# Mutating a minibinder against an acylphosphatase

The target was the acylphosphatase from *Thermogymnomonas acidicola*.

Target sequence: MGMKSYRVRFFGRVQGVNFRRSTADMARRLGVRGWVMNMPDGSVEALLQGPEERVRELVDYCRTSIRLASVTRVQLEEVEAEEFMDFTVRL

Starting minibinder: MPSSAPRRALEEWKRFFEELAGKVSNPRARRIIREIIAIYVRMAGREYGPDEERLRRALRALYEILKRAKDPSYEEALRAIEGQLD

Structure prediction before any mutation:
Amino acid sequence: MGMKSYRVRFFGRVQGVNFRRSTADMARRLGVRGWVMNMPDGSVEALLQGPEERVRELVDYCRTSIRLASVTRVQLEEVEAEEFMDFTVRL
Amino acid sequence: MPSSAPRRALEEWKRFFEELAGKVSNPRARRIIREIIAIYVRMAGREYGPDEERLRRALRALYEILKRAKDPSYEEALRAIEGQLD
């Protein structure tokens, strides 16, 4: 199976700038499953599930292409996770 | 709904509100914080999504109480709650 799961955390100006919705929109276009969620320290965390190449494309998009955002650091880790059916914005 | 919640992230929020409860004296705000904590506990322990609208209502109510207090020590919490409601 080509599917892998990655936990990713984005730091910088990433809340209040449509970051979660932009991430979810691009994830759905790329066929990446999982979720994205604001964190209490001002960061955004996501679980990205899909082929490694698609996940990397999504991470690159989030880093560089969300107009109002400014990402200063990204943490990425491969993890074990259950299978997701879609991509959701979560509280 | 997918079979499980984002456990680690939900536990981080639970701990945030547990810490906030120790800083808040207003009885209504403390009751709302306990409700929020209970919601995060259910979300972290279940395979189903939670009552998201109930969480939004509780967060809005808490935000208004804390904002009216005009206490600078709540600024971090107000930003975090506002981010959740965004």
């Amino acid at each position: 199976m080509g599917m892998k799961s990655y936990r990713v955390r984005f730091f910088g100006r990433v809340q209040g700038v449509n970051f979660r919705r932009s991430t979810a929109d691009m994830a759905r276009r790329l066929g990446v499953r999982g979720w994205v969620m604001n964190m209490p320290d001002g960061s955004v965390e996501a679980l990205l599930q899909g082929p490694e190449e698609r996940v990397r494309e999504l991470v690159d998009y989030c880093r560089t292409s969300i107009r109002l955002a400014s990402v200063t650091r990204v943490q990425l880790e491969e993890v074990e996770a259950e299978e997701f059916m879609d991509f959701t914005v979560r509280l | 709904m997918p079979s499980s919640a984002p456990r680690r992230a939900l536990e981080e929020w639970k701990r945030f509100f547990e810490e906030l409860a120790g800083k808040v004296s207003n009885p209504r705000a403390r009751r709302i914080i306990r409700e929020i904590i209970a919601i995060y506990v259910r979300m972290a322990g279940r395979e189903y999504g939670p009552d998201e609208e109930r969480l939004r209502r509780a967060l809005r109510a808490l935000y208004e109480i804390l904002k009216r207090a005009k206490d600078p020590s709540y600024e971090e919490a107000l930003r975090a709650i506002e981010g959740q409601l965004d």

All structures and effects described here came from computational prediction, and real binding may differ.

## Trial 1: A9M/Q84F

A9M/Q84F was predicted to be very damaging relative to the starting design, which remained the reference. Binder A9, in helix 1, lay against target W35, M37 and M39; methionine kept those neighbors and reached E45 too. In helix 4, F84 met target L91 just as glutamine had. The longer side chain may have crowded a snug site at position 9, but the contacts did not establish which mutation was responsible.

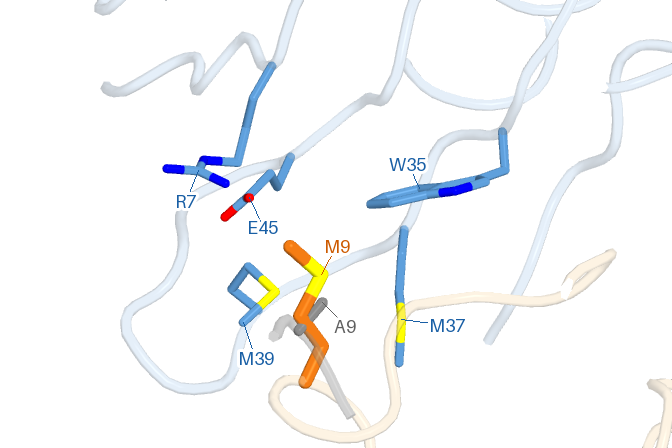
A9M beside target W35, M37, M39 and E45, with the old side chain gray, the new one orange and target residues blue. Only one of the repeated predictions is pictured each time, with dashes for its possible hydrogen bonds; the text follows the consensus of the predictions, so the two can differ.

## Trial 2: L55Y/R56A/A80S

The modelled interface deteriorated sharply with L55Y/R56A/A80S. Binder L55 and R56, in helix 3, both rested against L91, the target's last residue. Tyrosine maintained that contact, whereas alanine no longer reached. S80, in helix 4, turned a faint contact with target P40 into a hydrogen bond to its backbone, but the pose shifted and binder Q84 also left L91. Disturbing the pocket around that leucine plausibly outweighed the new bond.

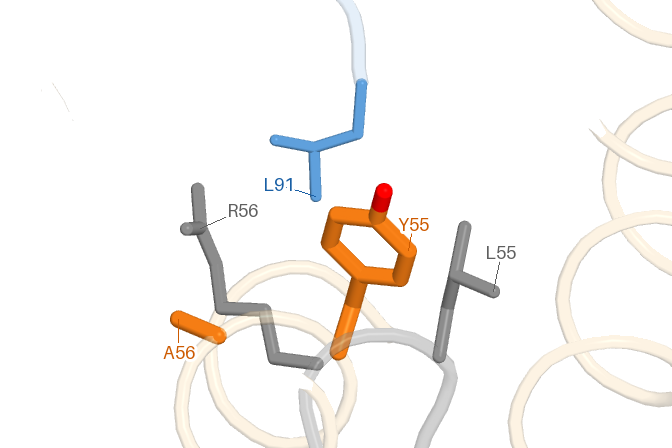
L55Y and R56A with target L91.

## Trial 3: W13V/E52Y

W13V/E52Y was expected to give a much weaker binder. The tryptophan in helix 1 had covered target N38, M39 and P40 and hydrogen-bonded to the N38 backbone. Valine, small and with no side-chain donor, touched only P40. Y52 stayed against target L91, although binder R56 and Q84 lost it. New hydrogen bonds from binder Q84 and D86 to N38 apparently could not compensate.

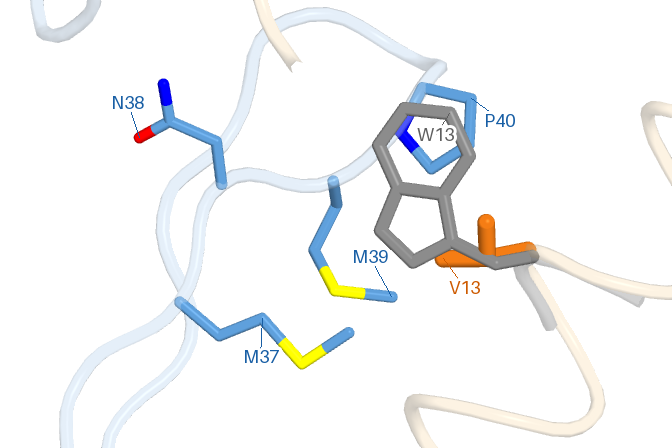
W13V with target M37, N38, M39 and P40.

## Trial 4: P6R

P6R was expected to help, and this variant became the reference. Near the start of helix 1, arginine retained the proline's contacts with target W35, M37 and R90, despite bringing a positive charge close to R90. Meanwhile, binder E52 gained a salt bridge to R90. The benefit may therefore have been partly indirect, and it survived a new approach between like charges at binder E47 and target E82.

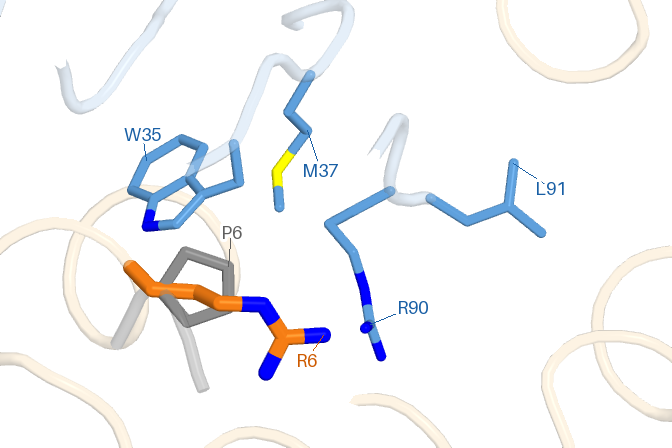
P6R among target W35, M37, R90 and L91.

## Trial 5: R6H/E12L/F16L

Combining R6H/E12L/F16L was expected to hurt badly. H6 kept the arginine's neighbors and hydrogen-bonded to target R90, and L16, further along helix 1, still touched target P40. Leucine at 12, however, gave up the glutamate's salt bridge to target R9 and its contact with M39. Binder E52 also lost its salt bridge to R90 and its hydrogen bond to the L91 backbone. These polar losses were a likely cause.

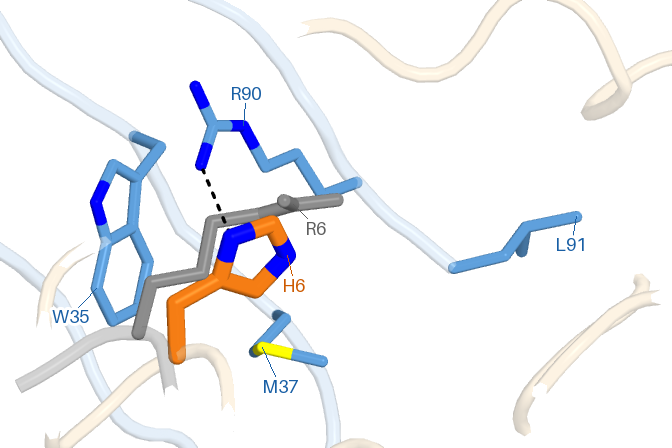
R6H next to target W35, M37, R90 and L91.

## Trial 6: S3G

S3G was predicted to be tolerated, with no clear gain, so the reference kept its serine. This residue, in the binder's N-terminal loop, hydrogen-bonded to target E82 through its backbone, which glycine could do equally well. Binder P2 gained contact with E82, while D86 lost a backbone hydrogen bond to target R20. The serine side chain seemed to contribute little.

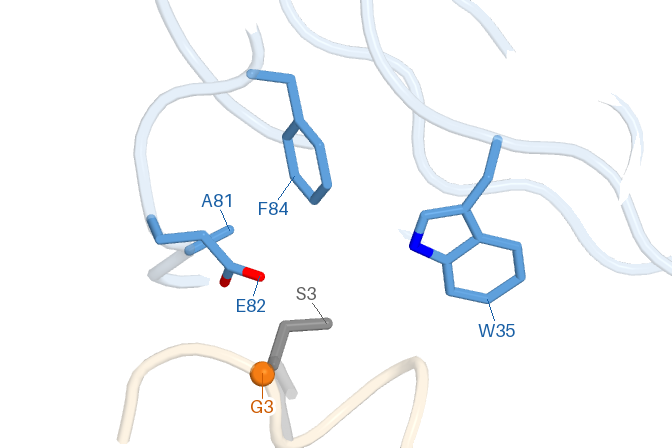
S3G near target W35, A81, E82 and F84.

## Trial 7: S3R/F16Y/L55Y

With S3R/F16Y/L55Y, the modelled interface became far poorer. R3 lost the backbone bond to target E82, while Y16 and Y55 remained against target P40 and L91, respectively. Around Y55, binder R56 let go of L91, and E52 lost its bonds to R90 and L91. As in trial 2, tyrosine may have been too bulky for this pocket, though it was never tested alone.

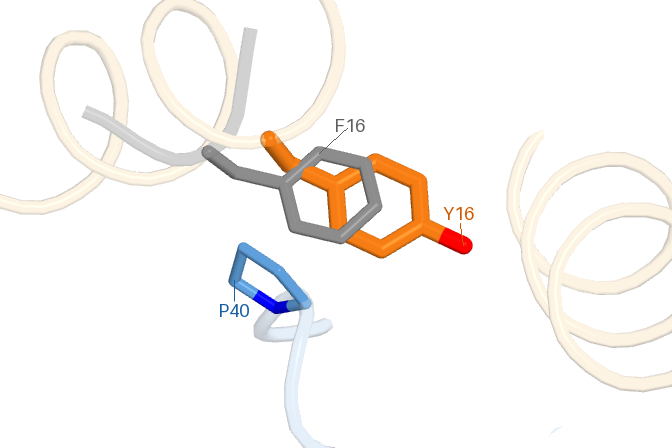
F16Y beside target P40.

## Trial 8: E12F

E12F alone was predicted to be severely damaging. The glutamate had paired with target R9 while lying against M39 and P40; with phenylalanine, the binder could not be placed reliably on the target. An aromatic ring cannot form that salt bridge and needs more room. Removing the like charge near target E45 evidently offered no adequate compensation.

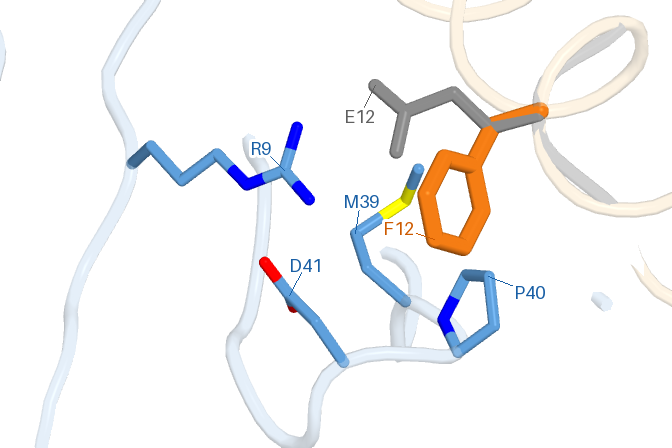
E12F, with the variant laid onto the earlier design's pose, near target R9, M39, P40 and D41.

## Trial 9: Q84R

The Q84R variant was expected to be a far weaker binder. Arginine kept the glutamine's contact with target L91, reached M37 and hydrogen-bonded to the backbone of R90 and L91. Yet it also placed a positive charge near target R20, and binder E52 lost its own bond to L91. Repulsion and competition for that backbone may have cost more than the added contacts returned.

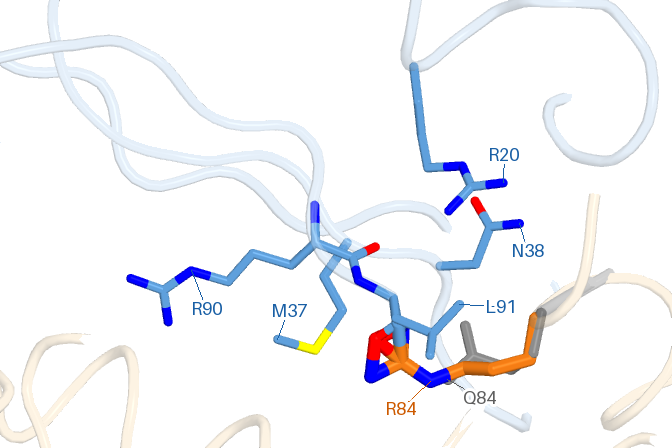
Q84R among target R20, M37, N38, R90 and L91.

## Trial 10: W13H

W13H left the modelled interface about as good as before and was not carried forward. Histidine preserved the hydrogen bond to the target N38 backbone and lay against M37, M39 and P40. Binder A80 gained contact with P40 as E12 lost it. Unlike valine, histidine shares tryptophan's flat ring and NH donor, suggesting that those features mattered more than size.

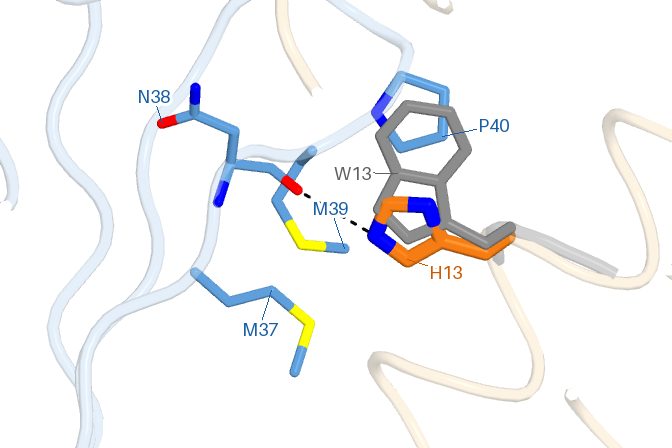
W13H against target M37, N38, M39 and P40.

## Trial 11: E52Q/R56I/A80S

E52Q/R56I/A80S was expected to hurt. Q52 and I56 both still touched target L91, but the neutral glutamine lost the R90 salt bridge and the L91 backbone bond. Binder E47 paired with R90 instead, and S80 again bonded to the target P40 backbone. The replacement salt bridge may have softened the loss, although no mutation's share could be isolated.

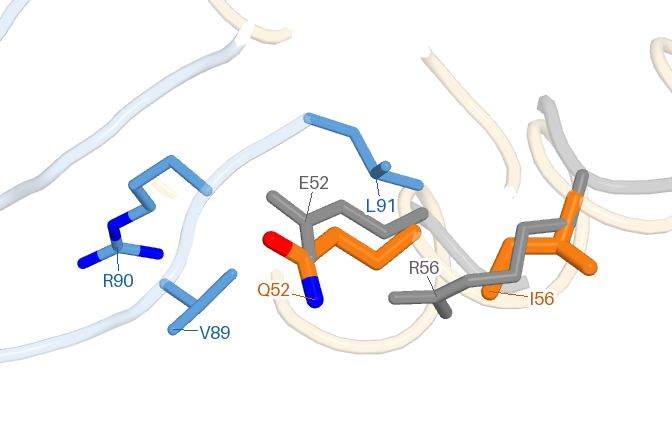
E52Q and R56I with target V89, R90 and L91.

## Trial 12: A9H/L55I

A large deterioration of the modelled interface followed A9H/L55I. H9 kept the alanine's contacts with target M37 and M39 and hydrogen-bonded to E45, while I55 stayed on L91. Along helix 1, however, R6 lost target W35, L10 lost M37, and E12 lost its salt bridge to R9. The larger residue at 9 may have wedged the helix away, a cost that new bonds from binder Q84 and D86 did not appear to offset.

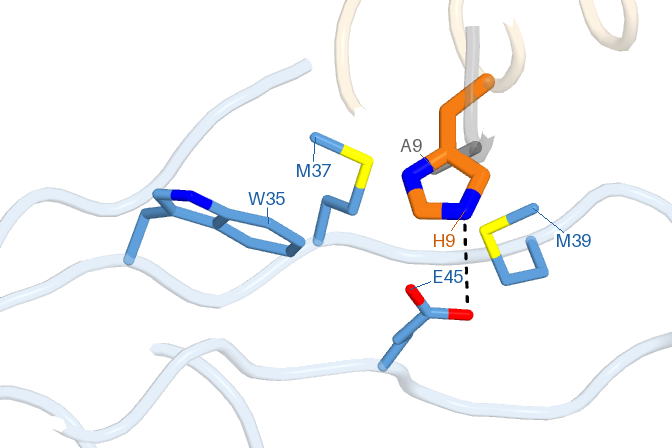
A9H facing target W35, M37, M39 and E45.

## Trial 13: A9V/W13Q

A9V/W13Q was predicted to be highly damaging. No dependable binding arrangement emerged, so the new contacts could not be read. Valine added a branched side chain where alanine had fitted against target M37 and M39, and glutamine removed the ring covering N38 to P40. Either change could have unsettled this central stretch of helix 1.

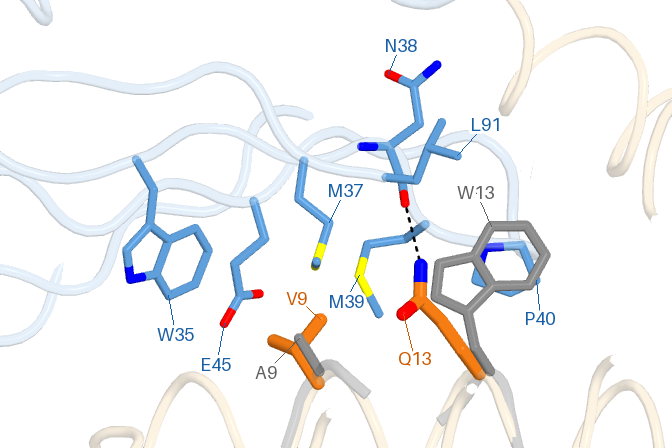
W13Q and A9V with target W35, M37, N38, M39, P40, E45 and L91.

## Trial 14: M43V

M43V was expected to weaken binding. Binder M43, in helix 2, only grazed target L91, and the shorter valine made no lasting target contact. Binder E52 also lost its R90 salt bridge and L91 backbone bond. The methionine may thus have supported the pocket from behind, mattering more than its slight contact implied.

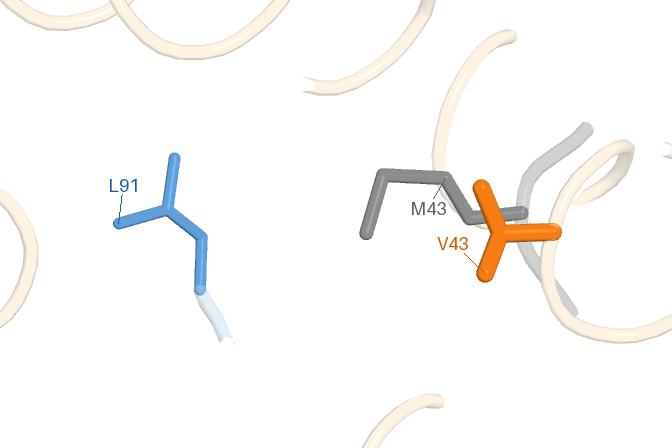
M43V near target L91.

## Trial 15: A5L/E12Y/Q84L

Together, A5L/E12Y/Q84L were expected to hurt greatly, and the binder's placement became uncertain. In the reference, A5 in helix 1 had touched target R7 and W35, E12 had paired with R9, and Q84 had met L91. Given the E12F result, the aromatic residue at 12 could have sufficed, so little could be inferred about either leucine.

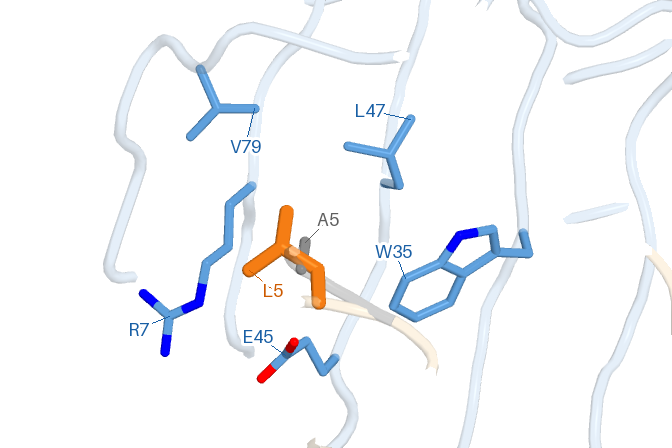
A5L beside target R7, W35, E45, L47 and V79.

## Trial 16: S3P/K70G/G83N

The modelled interface improved with S3P/K70G/G83N, and all three mutations entered the reference. In helix 4, N83 kept the glycine's backbone bond to target N38, added one to R20, and used its amide side chain to contact and hydrogen-bond to Q15. P3 lost the bond to target E82, binder D86 lost its bond to G16, and loop position 70 had no stable target contact before or after. N83 was the likeliest contributor, but was not tested separately.

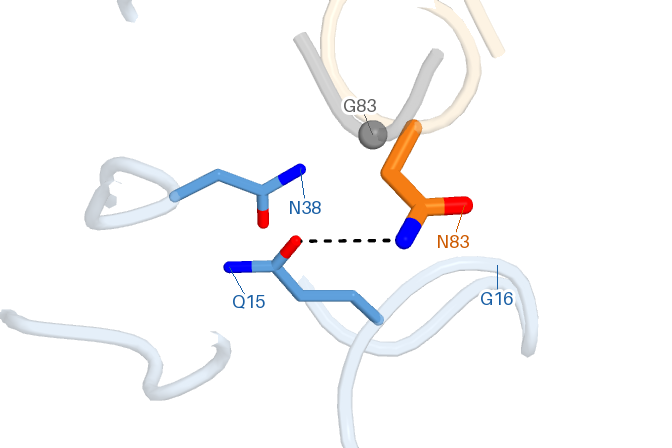
G83N with target Q15, G16 and N38.

## Trial 17: M43I

M43I was predicted to be damaging. Like valine, isoleucine lost the glancing contact with target L91, and binder E52 again lost its bond to the L91 backbone. Binder A5 also left target W35. The two branched replacements together suggested that methionine's long, flexible chain suited this supporting position better than hydrophobicity alone.

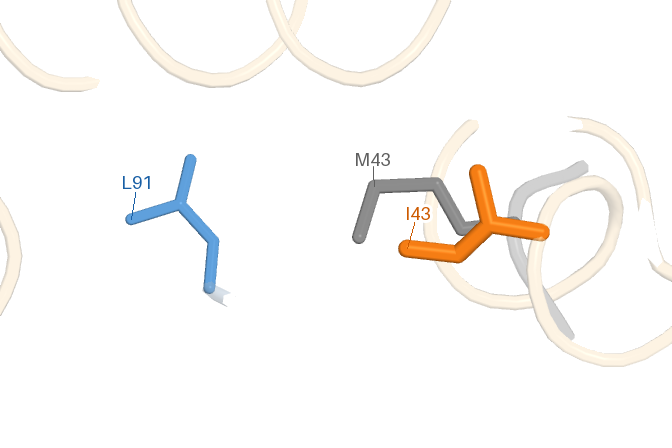
M43I near target L91.

## Trial 18: P50E/D86I

P50E/D86I was predicted to be advantageous and became the reference. Position 50, in helix 3, made no persistent target contact with either side chain. At the binder's C-terminus, isoleucine only brushed target G16 and R20, losing the aspartate's backbone bond to R20. Elsewhere, binder R6 gained contact with target R90 and a hydrogen bond to the L91 backbone, while L10 lost M37. The mutated residues' own contacts did not explain the gain, which may have been indirect.

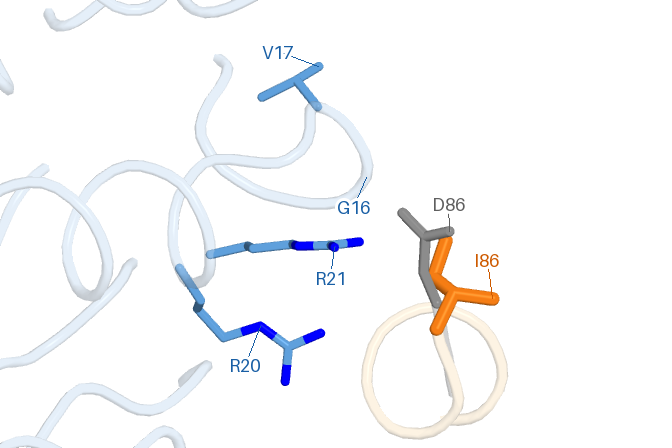
D86I near target G16, V17, R20 and R21.

## Trial 19: E12D/E52D

E12D/E52D was expected to produce a much weaker binder. D12 still touched target M39 and P40 but lost the R9 salt bridge. D52 lost its bonds to R90 and L91 and scarcely met L91, and binder R6 lost its L91 bond too. New bonds from Q84 to target R20 and N38 did not rescue the design. With both charges preserved, aspartate's shorter reach was the probable problem.

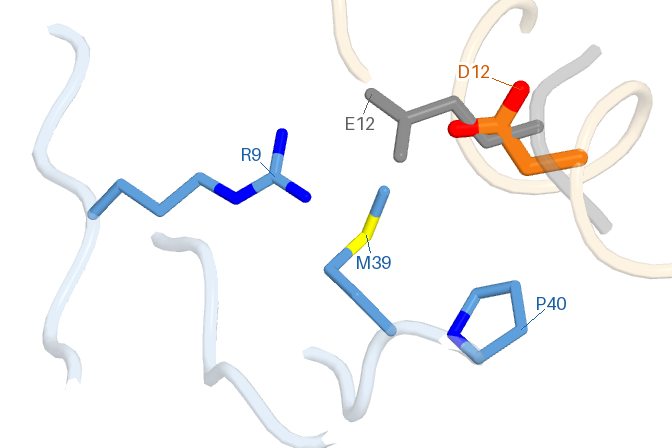
E12D with target R9, M39 and P40.

## The best design and what the target favored

The best design was the reference from trial 18. It carried S3P/P6R/P50E/K70G/G83N/D86I, had a confidently modelled interface and was expected to be a much stronger binder than the start.

Final sequence: MPPSARRRALEEWKRFFEELAGKVSNPRARRIIREIIAIYVRMAGREYGEDEERLRRALRALYEILKRAGDPSYEEALRAIENQLI

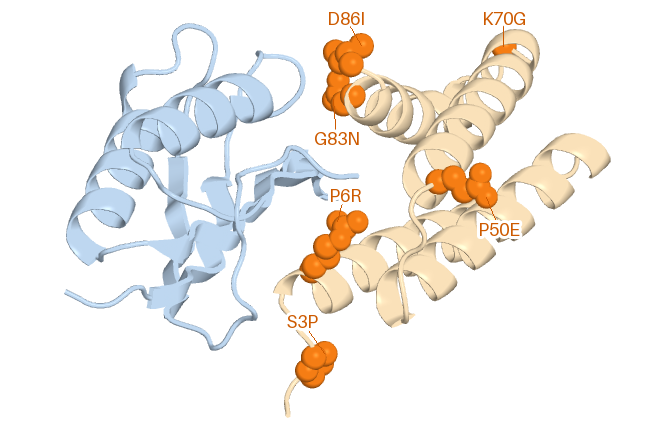
The final complex, with the target pale blue, the binder pale orange and side chains that differ from the start as orange spheres.

Along binder helix 1, the predictions favored arginine over proline at 6, beside target W35 and R90, and a small alanine at 9, against M37 and M39. Position 12 did best with glutamate, which reached target R9. Position 13 suited a ring able to donate a hydrogen bond to the N38 backbone, either tryptophan or histidine, with F16 flanking P40.

At the target's C-terminus, the predictions favored binder E52 bonding to R90 and the L91 backbone, with L55, R56 and Q84 surrounding L91 and M43 in support. Asparagine at 83 appeared to extend the interface to target Q15.

The predictions argued against an aromatic residue at 12, branched residues at 43 and arginine at 84. Less certainly, because these came in combinations, they disfavored enlarging A9, tyrosine at 55, and shortening or neutralizing the glutamates at 12 and 52. Extra contacts generally brought no predicted benefit when the existing salt bridges or the pocket around L91 were disturbed.